Side-chain preferences of an antibody Fv modelled against Legionella secretion system protein D

The surface covered by the binder was a set of β-strands, their adjoining loops and a neighbouring helix, where aromatic side chains lay among charged ones. It belonged to Legionella secretion system protein D from Flavobacteriales, of which this sequence may be one domain. All structures and binding effects were predicted from modelled interfaces, and none was measured.

Target: MKYNMETQINDEFRDLKDELKKLNIEVLKIEKIGNGNMDFHEVFYKSPRFEEVKSVYVHLEKIDELIERFKEAYQ

Starting Fv: VH: QVQLQQSGPRLVRPSQTLSLTCAISGDSDLVPVLVLNWIRQSPSRGLEWLGYTALGSDKINDYAVSVKSRITVNPDTSRNQFTLQLNSVTPEDTALYYCARTDSGNAFAYWGQGTLVTVSS VL: QSALTQPASVSGSPGQSITISCTGTSSNIGGNNYVSWYQQHPDKAPKVLLYYVNLRPSGVSSRFSGSKSGNTASLTISGLQAEDQADYHCSSLVSGFSSVFGGGTKLTVL

Folding the sequences together gives this model.
Amino acid sequence: MKYNMETQINDEFRDLKDELKKLNIEVLKIEKIGNGNMDFHEVFYKSPRFEEVKSVYVHLEKIDELIERFKEAYQ
Amino acid sequence: QVQLQQSGPRLVRPSQTLSLTCAISGDSDLVPVLVLNWIRQSPSRGLEWLGYTALGSDKINDYAVSVKSRITVNPDTSRNQFTLQLNSVTPEDTALYYCARTDSGNAFAYWGQGTLVTVSS
Amino acid sequence: QSALTQPASVSGSPGQSITISCTGTSSNIGGNNYVSWYQQHPDKAPKVLLYYVNLRPSGVSSRFSGSKSGNTASLTISGLQAEDQADYHCSSLVSGFSSVFGGGTKLTVL
């Protein structure tokens, strides 16, 4: 499945994509879940550790925490 | 291996409160927000999603319209547990109750063992 | 009454393909791709077969495939086998992490 970069991306997800790329993790899709008051997203990614696509849920307020969790797990 | 273990009574009298607990273990995945659900199943209504709570984010709960006036789902992050409270039960609340964790694609990939709850006098 | 409509039963012979439908509205099936399917054998908890319309978890046979069009999602089982005899449930996201289920479909393998 090819990721379409035409998807709208805000600055907070740009940092996530950039930091994960440094870890050889490709963000394939970011899909918003729920209404705008909650701002949950599902981040689909390809990791060198797994053959299948993986995903995680994140709230916009917790993107930096997610980045740190990935760094701790992959560095 | 994520595992969900349920506990709680199997017999509840009408008008009382049904209380169930679900303990989660093995959740060392990269999951900053855990979404935890209660689902019940009966022969007449099949599977029925009841509500969720999200651990790792403040006060994010929602419930099925059919039970919203009577249900509370409470997280307890210090014990890696969450509870269901369903008030003012009737025999129509007799069902097999499951806890479940939301995973990729909003699928319920992890289920507790189930608790058959009978509501009768 | 279930929020998503499934046929109460379907049947097929070994080796055939069958399709189970799951019809909702623009507020669920038609409005998002968070559609999942579950297989349930007697006295067991449901087991996820498909998520996000057509993605398969590790360990699920490629005989199971999914699709959706408009307000209807479909599960197709090819090469039907005796062990496929079970109940099948669909689910869809509504909003937030709130979900709805279909009424379930009993598959009989003749």

Heavy- and light-chain residues carry the prefixes H: and L:, and target residues carry none. Numbering is sequential along each chain.

1. L:Y34R with L:L93A was predicted to bind better than the starting design. In CDR-L1, tyrosine had packed against E31, I33 and E42 and hydrogen-bonded to E42, whereas arginine kept only I33. The CDR-L3 alanine gave up a marginal contact with I33. Although L:F97 gained M38, the contacts did not readily explain the improvement. Both changes were carried forward.

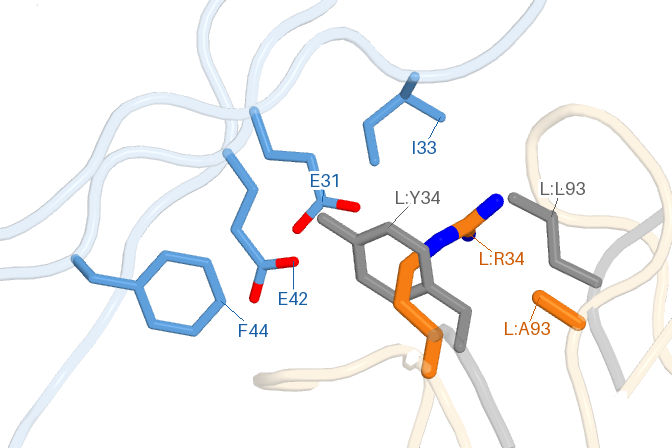
L:Y34R and L:L93A near E31, I33, E42 and F44, with old side chains gray, new ones orange and target residues blue. These views use one predicted model apiece and draw its polar contacts as dashes; a bond that most other predictions lack is treated as absent in the text.

2. What H:D103L with L:Y51I did to predicted binding, relative to the best design so far, was reduce it sharply. The CDR-H3 leucine preserved the backbone hydrogen bond to Y57, but H:S104 replaced H:G105 in bonding to E42. In the framework, isoleucine could not reproduce tyrosine's hydrogen bond to the V53 backbone. Either change could have been responsible.

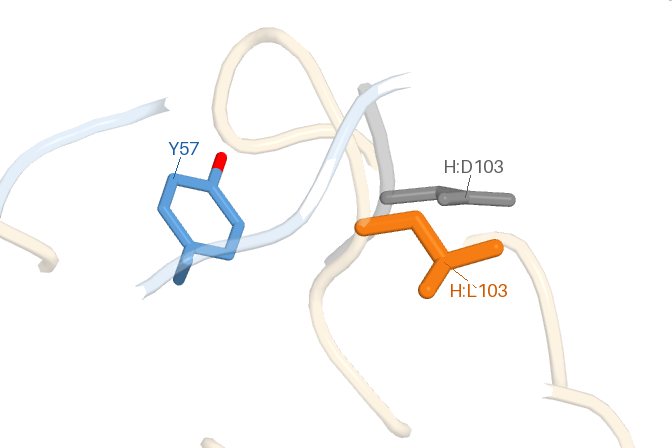
H:D103L beside target Y57.

3. The mutant bearing H:S104R and L:G96S performed like the best design so far in the predictions. The CDR-H3 arginine exchanged serine's hydrogen bonds to S55 for a salt bridge with E52, packing against E52 and K54, and a bond to the V53 backbone. Position L:96 remained peripheral. Gains and losses may have cancelled, and neither change was kept.

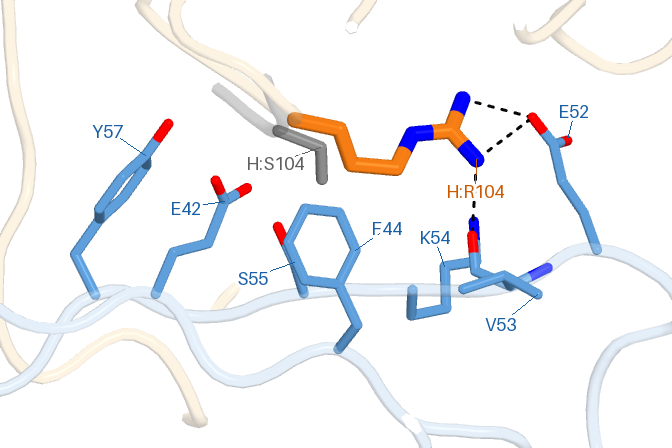
H:S104R among target E52, V53, K54 and S55.

4. In the modelled complex, H:L30W with H:D103L was affinity-reducing. The CDR-H1 leucine had rested on R69 and F70 of the helix, while tryptophan lay against E65, L66 and R69. The bonds from H:G105 to E42 and L:Y51 to V53 disappeared again, and the larger ring apparently did not compensate.

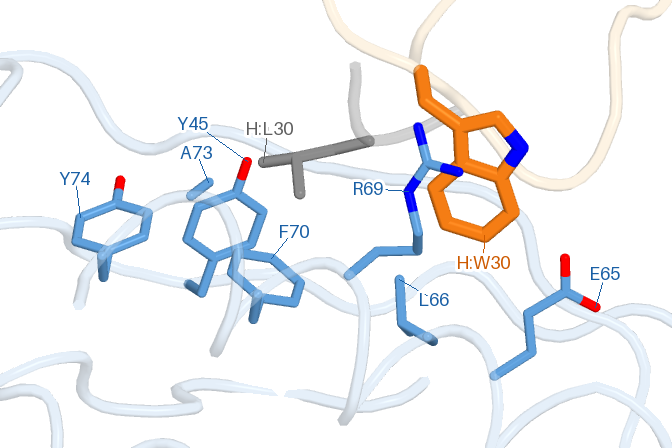
H:L30W beside target E65, L66, R69 and F70.

5. For H:L30G with L:L55D, the computed call was worse. Glycine only grazed L66 and R69, and position L:55 in CDR-L2 made no stable contact before or after. Lost packing on the helix was a plausible cause, which new salt bridges from L:R34 to E31 and E42 seemed not to offset.

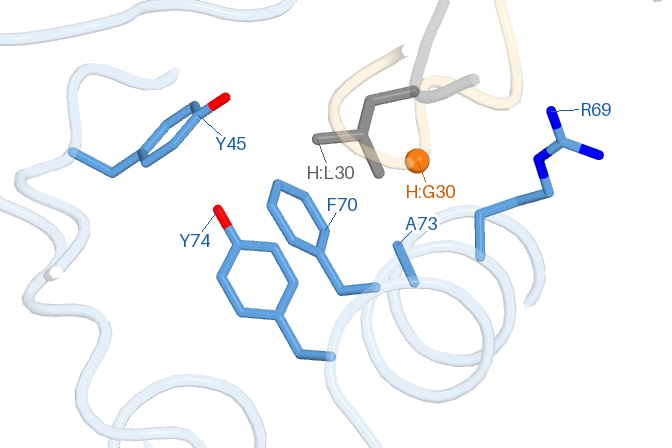
H:L30G beside target R69, F70 and A73.

6. The effect of H:N106P with L:G96A was to reduce predicted binding greatly. The backbone of H:N106 in CDR-H3 had hydrogen-bonded to Y57, and L:G96 had brushed I33, G34 and M38. The mutant could not be placed reliably, so its contacts were unknown. Proline, which lacks an amide hydrogen and restricts the backbone, may have distorted the loop.

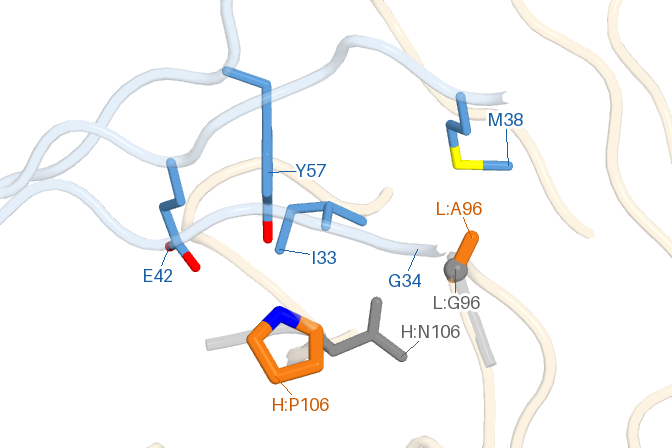
L:G96A and H:N106P laid onto the earlier design's pose, near target I33, G34, M38, E42 and Y57.

7. The binder bearing H:L30T and H:D103N was predicted to underperform the best design so far. Threonine, shorter and more polar than leucine, lost F70 and scarcely reached R69 and A73. Asparagine retained the backbone bond to Y57 but removed a charge. Poorer helix packing offered one explanation, though the two effects could not be separated.

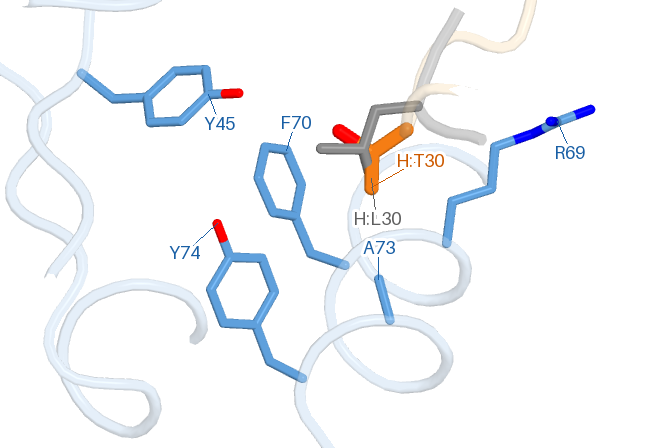
H:L30T beside target R69, F70 and A73.

8. For the modelled complex, H:D103L with L:N54Q was strongly affinity-reducing. Neither residue at L:54 engaged the target steadily, and H:L103 still bonded to Y57 through its backbone. As in the earlier H:D103L mutants, H:G105 lost E42 and L:Y51 lost V53; here L:Y52 also switched its hydrogen bond from E31 to E42. The recurrence suggested that aspartate helped to position CDR-H3.

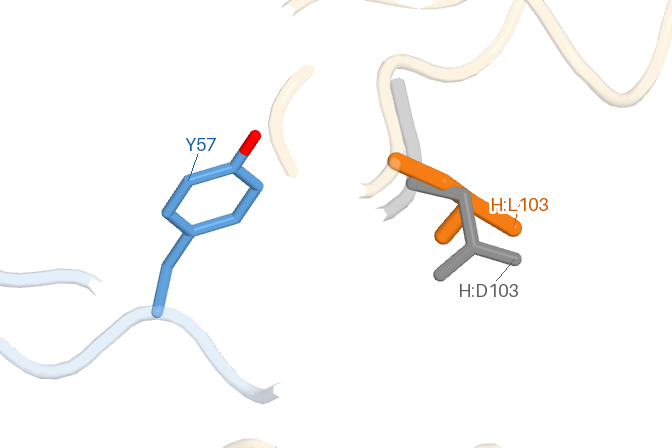
H:D103L next to target Y57.

9. H:Y52E with H:D103M was computed to be far worse. The CDR-H2 tyrosine had made only glancing contact with M38, while the aspartate's backbone had bonded to Y57. No dependable model of the complex emerged, leaving the loss without a structural explanation.

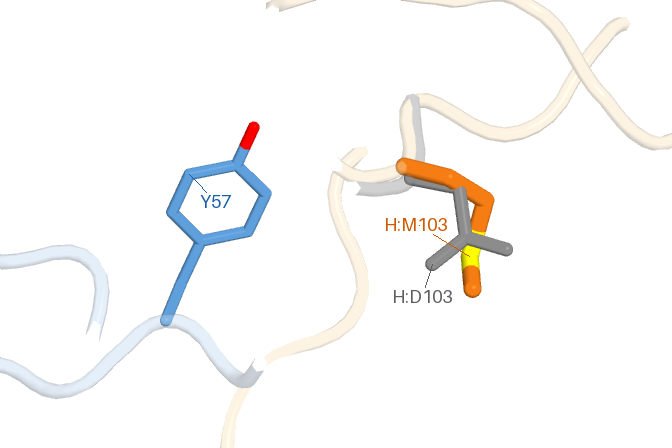
H:D103M next to target Y57.

10. What H:N106R with L:F97I did to expected binding was weaken it markedly. Arginine lost the backbone bond to Y57 and only skimmed that residue. In CDR-L3, phenylalanine had spanned I33, M38, F40 and Y57, whereas isoleucine reached just I33 and F40. Both changes thus loosened the hold on Y57, a likely source of the decline.

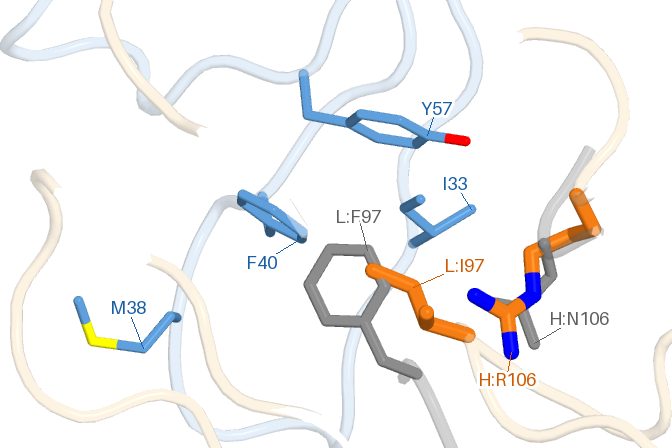
L:F97I and H:N106R among target I33, M38, F40 and Y57.

11. The mutant bearing H:P32M and H:T102I was predicted to outperform the best design so far, still mutant 1. In CDR-H1, proline had contacted only R69, but methionine reached V56 and V58 on the strand and E65, L66 and R69 on the helix. Its flexible, nonpolar chain plausibly filled the space between them. Position H:102 stayed against Y57, now joined by H:V33. Both changes were carried forward.

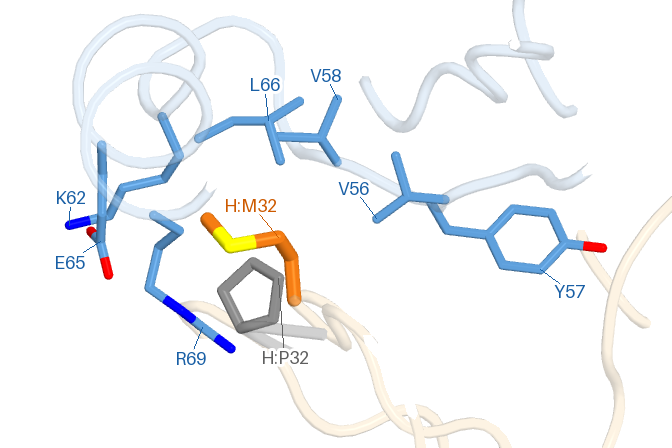
H:P32M among target V56, V58, E65, L66 and R69.

12. In the computed complex, H:D29E with H:S57I was affinity-neutral. Glutamate formed a salt bridge with K54 where aspartate had made no lasting contact. In CDR-H2, isoleucine extended serine's packing from H59 to E61 and K62. The contacts did not reveal why these additions brought no benefit, and the pair was not retained.

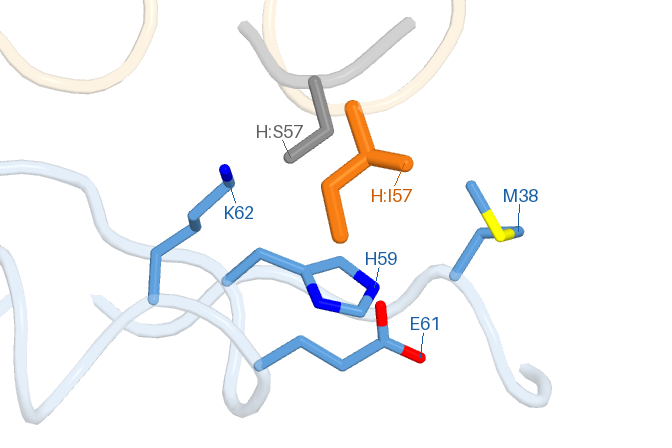
H:S57I near target M38, H59, E61 and K62.

13. For H:S57I with the reversion H:I102T, the predicted call was better. H:I57 again lay against H59, E61 and K62, now with a backbone hydrogen bond to H59. Threonine kept the contact with Y57, and H:V33 formed a main-chain bond with that residue's backbone. Comparison with mutant 12 suggested that the value of H:I57 depended on the residue at H:102 or H:29. This became the best design so far.

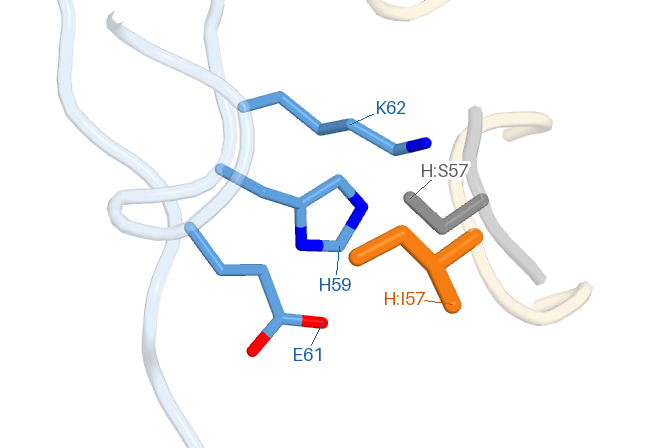
H:S57I beside target H59, E61 and K62.

14. The effect of H:I57P with L:R34Y was to reduce predicted binding. Proline lost E61 and the bond to H59, while the bonds from H:V33 and H:S104 to the target backbone also lapsed. Tyrosine recovered its original contacts, but these had not coincided with an advantage earlier, so both changes may have contributed.

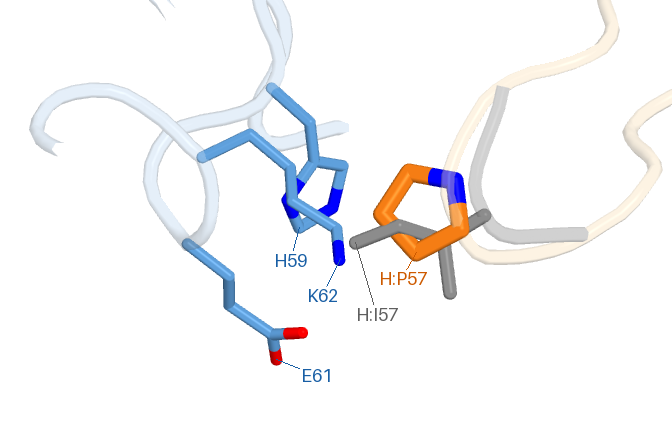
H:I57P beside target H59, E61 and K62.

15. The binder bearing H:L30F and L:R34S underperformed the best design so far in the calculations. Phenylalanine kept R69 and F70 and added A73 and Y74, while serine lost I33. Either the ring fitted the helix less well despite its reach, or the light-chain loss outweighed any gain.

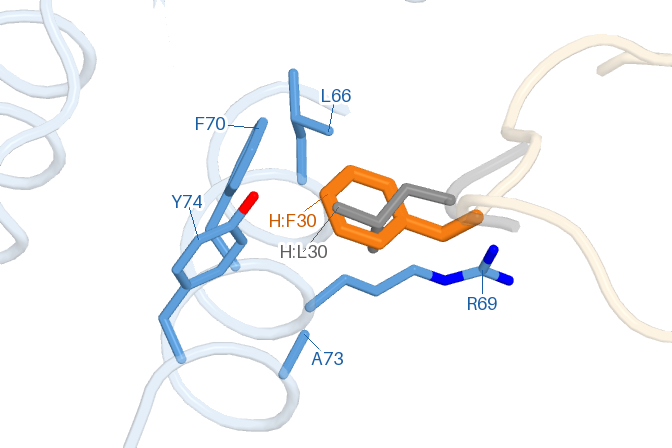
H:L30F beside target R69, F70, A73 and Y74.

The best design overall was mutant 13, which carried H:P32M, H:S57I, L:Y34R and L:L93A and was predicted to bind far better than the start.

Final Fv: VH: QVQLQQSGPRLVRPSQTLSLTCAISGDSDLVMVLVLNWIRQSPSRGLEWLGYTALGIDKINDYAVSVKSRITVNPDTSRNQFTLQLNSVTPEDTALYYCARTDSGNAFAYWGQGTLVTVSS VL: QSALTQPASVSGSPGQSITISCTGTSSNIGGNNRVSWYQQHPDKAPKVLLYYVNLRPSGVSSRFSGSKSGNTASLTISGLQAEDQADYHCSSAVSGFSSVFGGGTKLTVL

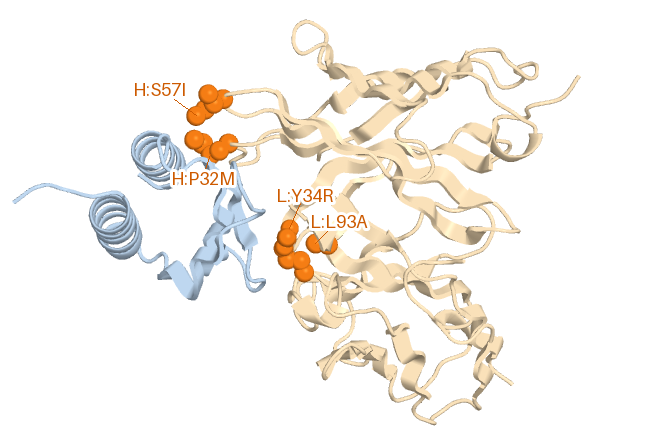
The final complex, with the target pale blue, the binder pale orange and side chains that differ from the start as orange spheres.

The predictions favored a binder centred on Y57, with backbone hydrogen bonds from H:V33 and CDR-H3, and the aromatic L:F97 spanning I33, F40 and Y57. Around this centre they favored nonpolar, non-aromatic side chains: leucine at H:30 on the helix, methionine at H:32 between helix and strand, and isoleucine at H:57 against H59, accompanied by threonine at H:102. Tyrosines at L:51 and L:52 supplied hydrogen bonds to V53 and E31, and arginine at L:34 was preferred together with alanine at L:93.

Because changes came in pairs, individual preferences remained inferences. The predictions disfavored every mutant that replaced H:L30, H:D103 or H:N106, as well as the one with proline at H:57. Added salt bridges did not reliably improve computed binding, which appeared to depend more on well-fitted packing and intact backbone hydrogen bonds.